# Minibinder substitutions against an anti-sigma factor antagonist

The target was an anti-sigma factor antagonist from unclassified Acidobacteriota.

Target sequence: MSLDIKSREERGVTVVVPRGRLTLDYGSRLHDEVKRVVEGGARRVLIDLSAVDYVDSHGLGQMVACQTTLRRHEGQLRFAGLNEKVHRLMEMTSIPRILQFDSDLPTGLSKLAGTA

Starting binder sequence: DFDFLNFNEDMSLEELKELYERMYRFTKRHGLEDPFEILREIKNILESEDLDDKTKKRKYFFYGNIYKSPIRNLFQ

Backbone model:
Amino acid sequence: MSLDIKSREERGVTVVVPRGRLTLDYGSRLHDEVKRVVEGGARRVLIDLSAVDYVDSHGLGQMVACQTTLRRHEGQLRFAGLNEKVHRLMEMTSIPRILQFDSDLPTGLSKLAGTA
Amino acid sequence: DFDFLNFNEDMSLEELKELYERMYRFTKRHGLEDPFEILREIKNILESEDLDDKTKKRKYFFYGNIYKSPIRNLFQ
């Protein structure tokens, strides 16, 4: 019954790590954290979803809002670490055509760190 | 003040189509690429000949909820 979001820097990439559930109950907390790091200068952002166990349509909207924020600042956004349940949700939607997903954190990090 | 985001279960598909058209015009006017891709899904749902009305509404609300967040967050 919680959502915790922490961020760190690694190899010039800001890694944002939500833990818990991405749902209506937590409002715009994910997007707020991404806005904060972008306002602080971040332009290469990776959202690590490995500790996220549930996403609803509102949570997907937050992810799209994050993409739009990075696009407006000429930055890049990637997602990594989907569990099986969330991965199946993504495959049933058009979201993979909009957002950039990687199979794991090291892969996403390498792609973002290599684009300087 | 985005009344076109106030879609709900009591609205007919024709009313939902009218809201979609307002969403489309707004998104196009502001050049919003990512929300525009969501609207393409909503259009496909409304135009589908394979989906019954209950399924159309369920899918409309799913993508409509995705569309809301970027719009509200960018123009708040």

All structures and binding changes described here are computational predictions, not experimental observations.

## 1. I66V and N73Q

The first candidate, with I66V and N73Q, ranked worse than its parent, the starting design. In the binder's third helix, Val66 kept contact with target Ser57 and Leu60 but no longer reached Gly61 or Ile95. Binder Gln73 retained the hydrogen bond to target His31 and added packing on Ser28 and Ala65. Two hydrogen bonds elsewhere disappeared, which may have offset that gain.

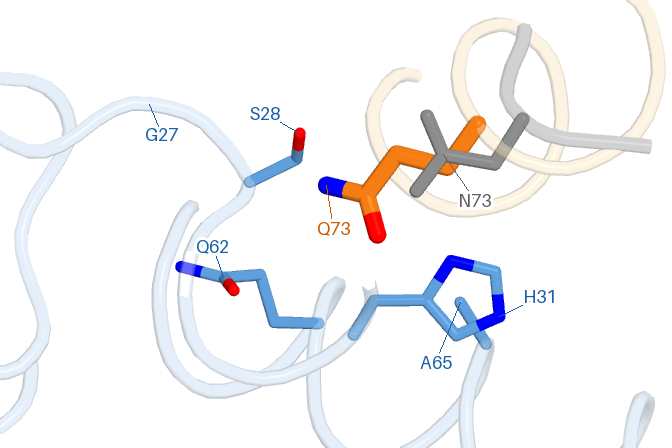
N73Q near target Ser28, His31 and Ala65, with the old side chain in gray, the new one in orange and target residues in blue. Dashes in these pictures mark polar contacts in a single prediction; some don't hold up in repeat predictions, and the text doesn't count them.

## 2. I66V and S69N

Pairing I66V with S69N was predicted to be very damaging. Binder Val66 again lost target Ile95. One turn along the helix, Asn69 lay against target Gly61 and Gln62 without the serine's hydrogen bond to Gln62. Its amide may have fitted poorly there, though neither substitution was isolated.

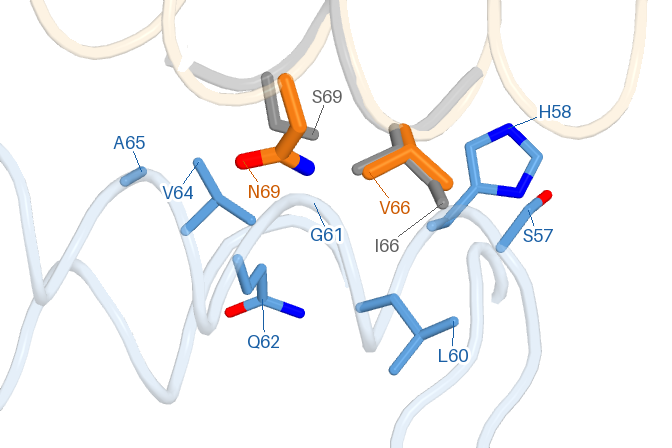
I66V and S69N beside target Ser57, Leu60, Gly61 and Gln62.

## 3. I38A and Y63M

I38A with Y63M ranked far worse. In the binder's second helix, Ala38 lost the isoleucine's contact with target Ile98, while binder Met63 packed on target Thr93, which the tyrosine had only grazed. The binder shifted, bringing its Phe36 onto the target and breaking both salt bridges to target Arg71. Removing so much nonpolar bulk at 38 may have unseated the helix.

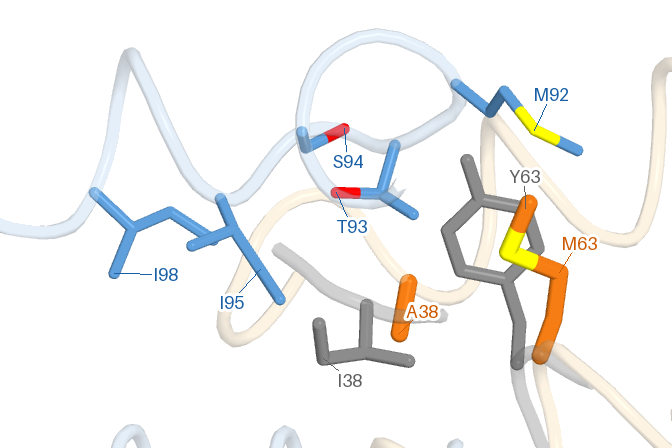
I38A and Y63M with target Thr93, Ser94 and Ile98.

## 4. D34Y and Y63F

D34Y and Y63F together were expected to hurt binding badly. Binder Asp34 had formed a salt bridge with target Arg71 and a hydrogen bond with Thr68; tyrosine replaced these with packing and a neutral hydrogen bond to Arg71. Binder Phe63 gained target Thr93, but binder Ile66 lost target Gly61 and Ile95, suggesting a disturbance beyond the substituted sites.

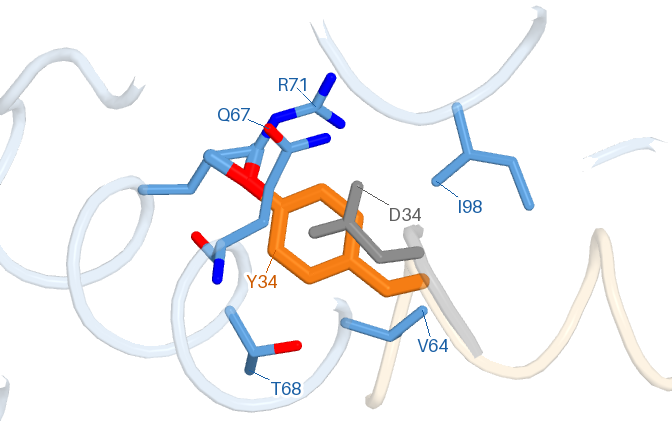
D34Y among target Gln67, Thr68 and Arg71.

## 5. F62L and N65Y

The candidate carrying F62L and N65Y was far inferior by the score. Binder Phe62 had covered target Ser57, Leu60 and Thr93, whereas leucine hardly reached that surface. Binder Tyr65 traded a hydrogen bond to target Ser57 for packing on His58. The smaller side chain at 62 plausibly left the patch underfilled.

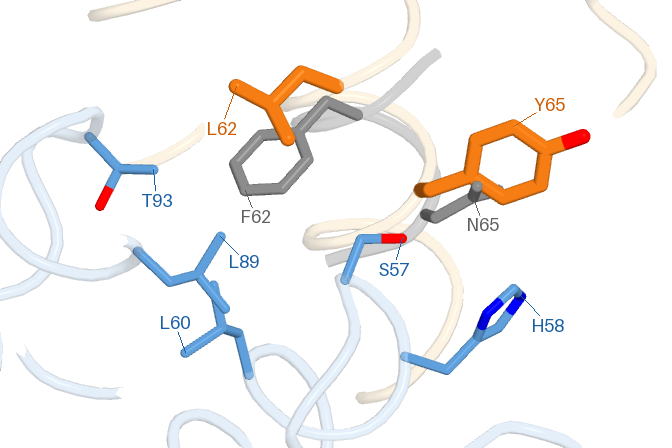
F62L and N65Y near target Ser57, His58, Leu60 and Thr93.

## 6. Y63W and L74F

Y63W plus L74F was predicted to impair binding. Binder Trp63 gained packing on target Thr93 and Ile95. Binder Phe74 stayed against target Arg72 and added a backbone hydrogen bond to it, but left Thr68. With gains as well as a loss, the contacts offered no clear explanation.

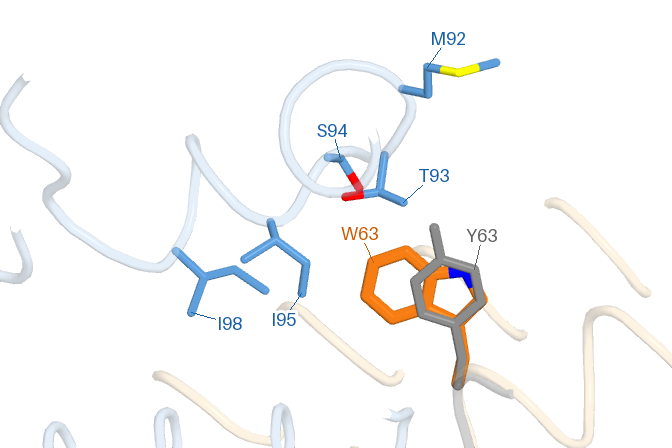
Y63W beside target Thr93, Ser94 and Ile95.

## 7. D34W and S69L

D34W and S69L were predicted to be tolerated, ranking about level with the parent, which was retained. Both salt bridges to target Arg71 disappeared, but binder Trp34 covered target Val64, Thr68 and Ile98. Binder Leu69 exchanged the hydrogen bond to target Gln62 for packing across Gly61, Gln62 and Ala65. Nonpolar contact may have compensated for the polar losses.

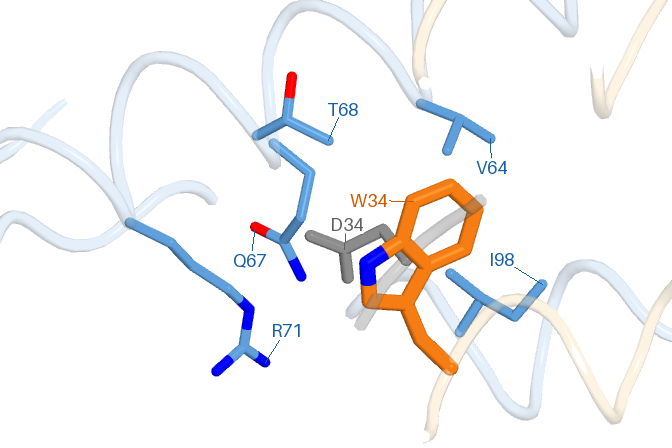
D34W with target Val64, Thr68, Arg71 and Ile98.

## 8. D34N and P70D

Combining D34N with P70D ranked far worse. Binder Asn34 kept the hydrogen bond to target Thr68 but lacked the charge for a salt bridge. Binder Pro70 had rested on target Gly61, Val64 and Ala65, and aspartate touched only Val64. Stripping water from a carboxylate on this nonpolar surface was probably costly.

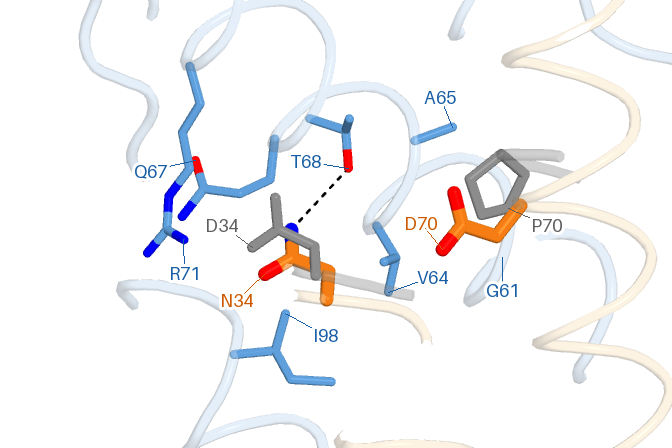
D34N and P70D near target Gly61, Val64, Ala65, Thr68 and Arg71.

## 9. E41Q and N73Q

E41Q with N73Q was expected to hurt binding. Binder Gln41 packed on target Ser94 as glutamate had, and binder Gln73 kept the hydrogen bond to target His31 while also reaching Ser28. Binder Ser69 lost its hydrogen bond to target Gln62, but these small differences did not clearly account for the result.

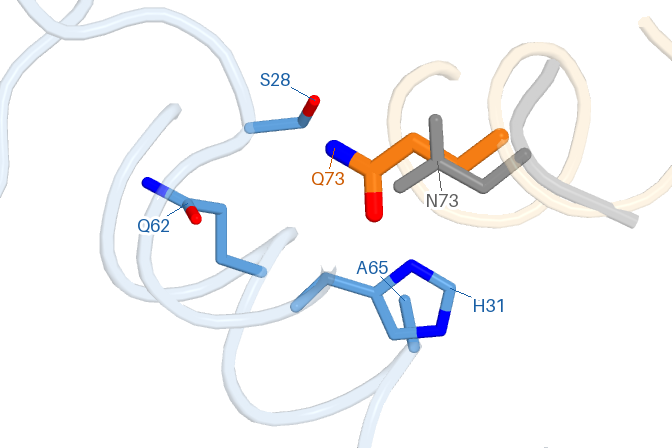
N73Q beside target Ser28 and His31.

## 10. I66Y and N73T

I66Y and N73T were predicted to be highly damaging, and the candidate could not be placed reliably on the target. Binder Ile66 had fitted among target Ser57, Leu60, Gly61 and Ile95, where a tyrosine ring may have been too large. Threonine at binder position 73 might also have missed the hydrogen bond to target His31.

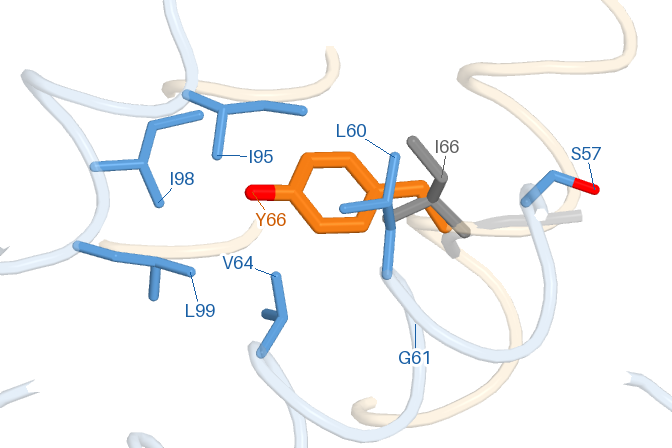
I66Y with target Ser57, Leu60, Gly61 and Ile95.

## 11. E37A and N65G

E37A with N65G was inferior by the score. Binder Ala37 still touched target Ile98, as glutamate had. Binder Gly65 lost the hydrogen bond to target Ser57, and the bond from binder Ser69 to target Gln62 went too. Glycine's flexibility may also have been a cost.

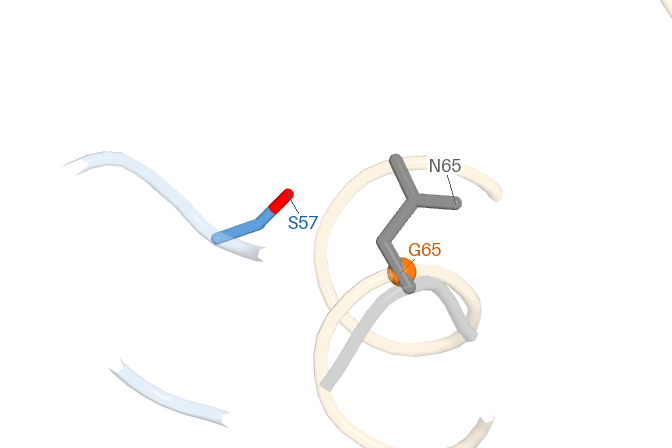
N65G next to target Ser57.

## 12. E33F and I66K

The E33F and I66K candidate ranked far worse, with no dependable binding geometry. Phenylalanine at binder position 33 removed a salt-bridge partner for target Arg71. Lysine at 66 introduced a charge where isoleucine had met target Leu60 and Ile95. Either could have been responsible.

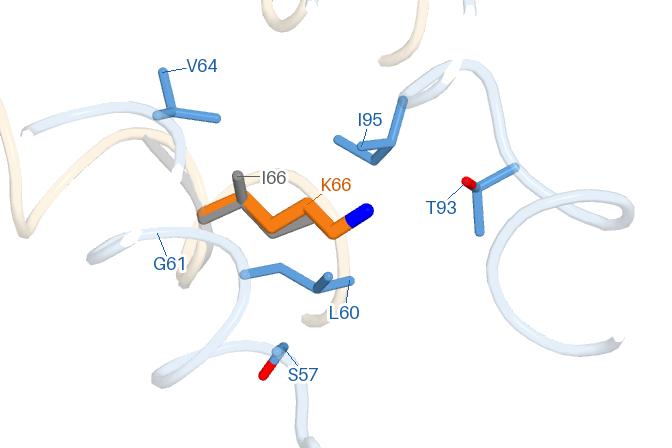
I66K laid onto the parent's pose, near target Leu60, Gly61 and Ile95.

## 13. I38V and S69G

I38V and S69G were predicted to improve binding, and this candidate became the parent. Binder Val38 only brushed target Val64 and Ile98. Binder Gly69 gave up the hydrogen bond to target Gln62 and most of the packing on Gly61. The contacts did not explain the gain, although smaller side chains might have let the helices settle more comfortably.

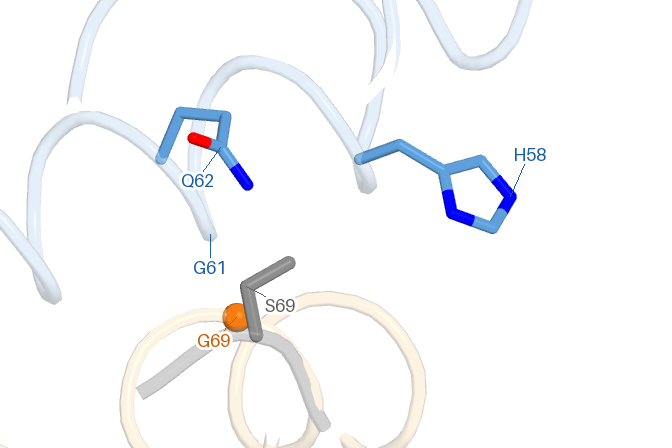
S69G opposite target His58, Gly61 and Gln62.

## 14. E33D and N65L

E33D with N65L was predicted to impair binding severely, leaving the binder's placement uncertain. Aspartate kept the charge at binder position 33 but had less reach toward target Arg71. Leucine at 65 could not reproduce the asparagine's hydrogen bond to target Ser57 and may have suited the polar surface at Ser57 and His58 poorly.

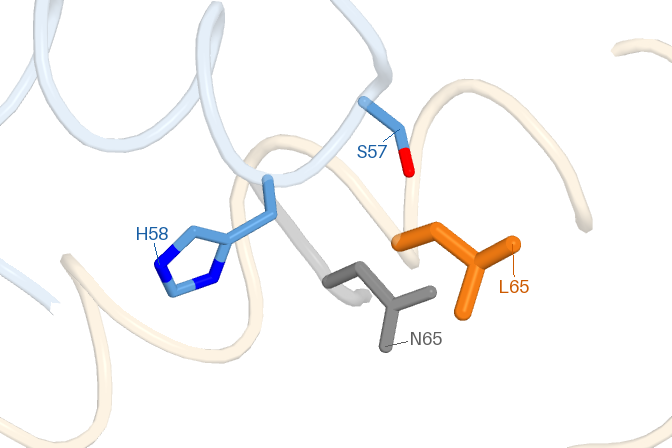
N65L beside target Ser57 and His58.

## 15. I66V and P70A

I66V with P70A was predicted to be advantageous, and both substitutions joined I38V and S69G in the new parent. Binder Val66 touched only target Ser57 and Leu60. Binder Ala70 packed on target Gly61 and Val64 and formed a backbone-to-backbone hydrogen bond with Gly61, plausibly because removing the proline ring freed an amide hydrogen. Binder Asp34 gained hydrogen bonds to target Gln67 and Thr68, and binder Pro35 reached target Val64, although binder Asn65 lost target Ser57. I66V had appeared in two poorer candidates, so its value may have depended on its neighbors.

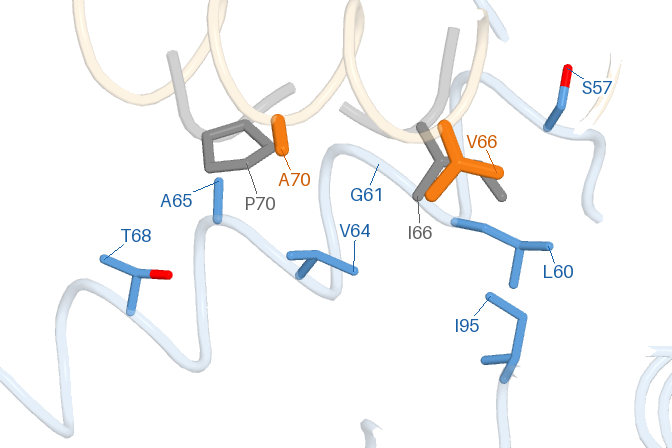
I66V and P70A with target Ser57, Leu60, Gly61 and Val64.

## 16. F62Y and L74I

F62Y and L74I ranked worse than the updated parent. Binder Tyr62 kept target Ser57, Leu60 and Thr93 but lost Leu89, perhaps because its hydroxyl was ill suited to that nonpolar neighbor. Binder Ile74 matched the leucine's contacts with target Ala65 and Thr68. A new salt bridge from binder Glu41 to target Arg97 did not rescue the candidate.

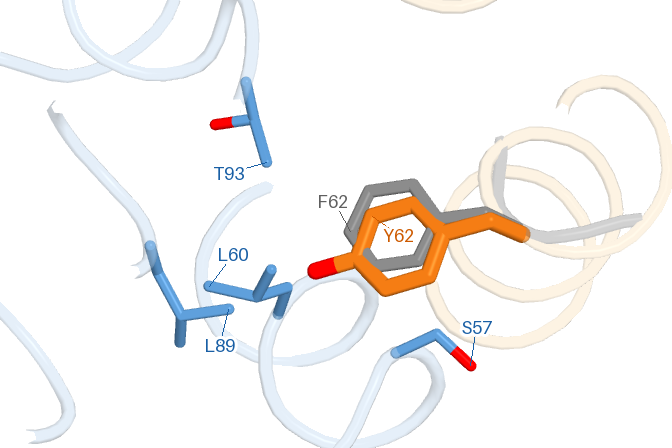
F62Y among target Ser57, Leu60, Leu89 and Thr93.

## 17. D34F and E37Y

The pair D34F and E37Y was expected to hurt binding. Binder Phe34 lay on target Gln67 and Arg71, without the aspartate's salt bridge or two hydrogen bonds. Binder Tyr37 merely kept the contact with target Ile98. Unlike the earlier tryptophan, Phe34 did not pack on target Val64 or Ile98, so it may have compensated less.

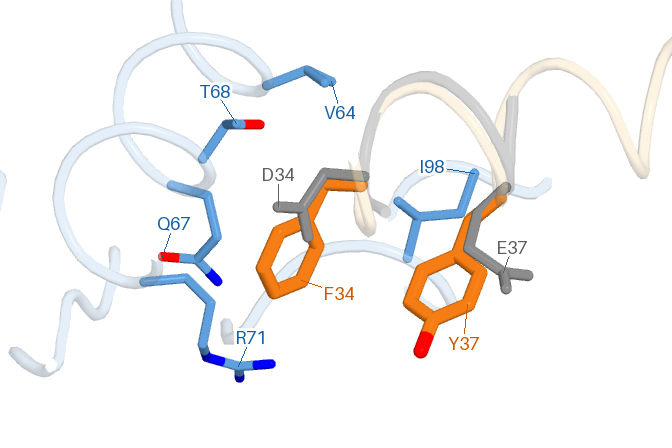
D34F and E37Y near target Gln67, Thr68, Arg71 and Ile98.

## 18. H30S and A70R

H30S with A70R was far inferior by the score and yielded no trustworthy pose. His30, in the binder's first helix, had made only marginal contact with target Arg72. The likelier culprit was binder Arg70, a long, charged side chain where alanine had sat tightly against target Gly61 and Val64.

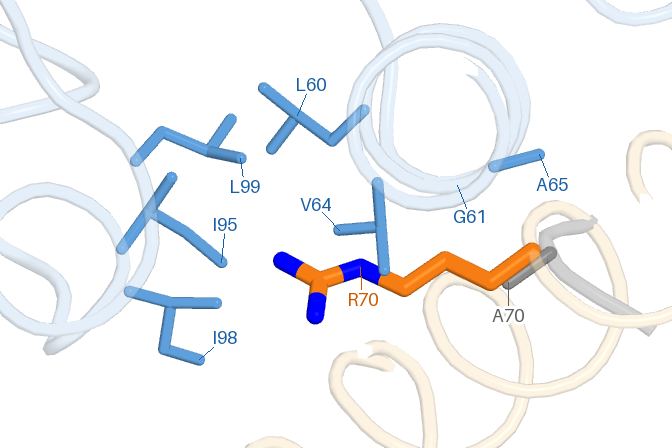
A70R laid onto the parent's pose, beside target Gly61, Val64 and Ala65.

## 19. G69A and A70I

G69A and A70I were predicted to be very damaging. Binder Ala69 packed on target His58 and Gly61. Binder Ile70 still touched target Gly61 and Val64 but lost the backbone hydrogen bond, and several contacts elsewhere disappeared. The added bulk may have held the helices apart.

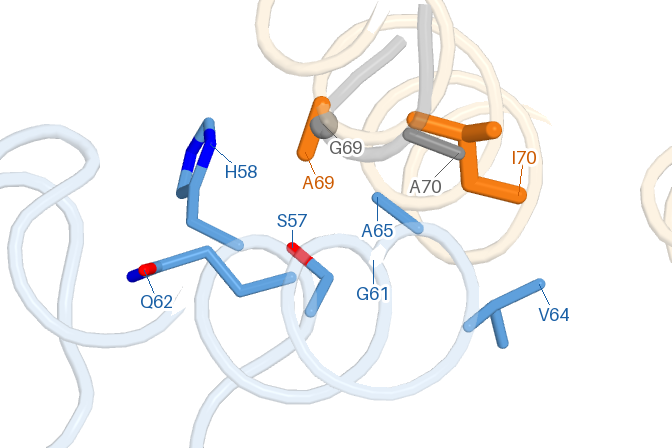
G69A and A70I facing target His58, Gly61 and Val64.

## The resulting design

The best design was candidate 15, carrying I38V, I66V, S69G and P70A. It ranked far better than the start, and its interface was predicted with confidence.

Final binder sequence: DFDFLNFNEDMSLEELKELYERMYRFTKRHGLEDPFEVLREIKNILESEDLDDKTKKRKYFFYGNVYKGAIRNLFQ

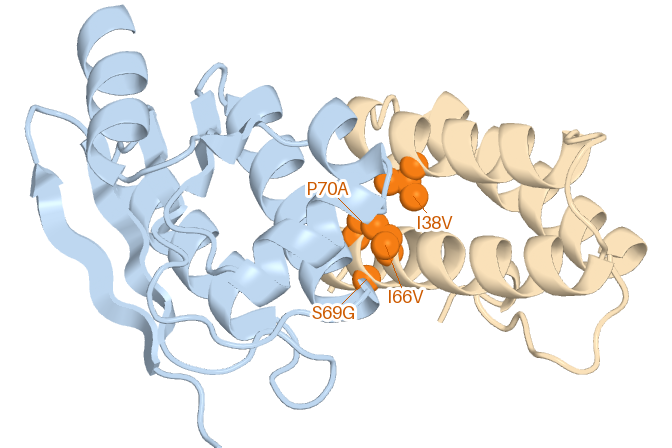
The final complex, with the target in pale blue, the binder in pale orange and side chains that differ from the start as orange spheres.

## What the predictions favor

Substitutions were always tested in pairs, so these preferences are inferences. The predictions favored a close approach of the binder's third helix to target Gly61 and Val64, with alanine at binder position 70, glycine at 69 and a compact nonpolar residue at 66. Leucine at 69 was tolerated in one pairing, so small size was not a strict rule there. Candidates with charged or bulky replacements at 66 or 70 all ranked far worse.

Phenylalanine was preferred to leucine or tyrosine at binder position 62, covering target Ser57, Leu60, Leu89 and Thr93. Along the same helix, the best design kept Tyr63 by target Ser94, Asn65 by target His58, Asn73 by target His31 and Leu74 on target Ala65 and Thr68. No candidate that replaced any of these ranked better, even when it added contacts.

On the binder's second helix, the predictions favored Glu33 and Asp34 opposite target Arg71, with Asp34 also hydrogen bonding to target Gln67 and Thr68. The only neutral replacement at 34 to break even was tryptophan, alongside S69L. Binder Pro35 and Val38 met target Val64, while binder Glu37 and Glu41 rested on target Ile98 and Ser94, respectively. The changes to avoid, on these predictions, were cutting position 38 back to alanine, removing the acidic pair without compensating packing, and crowding target Gly61.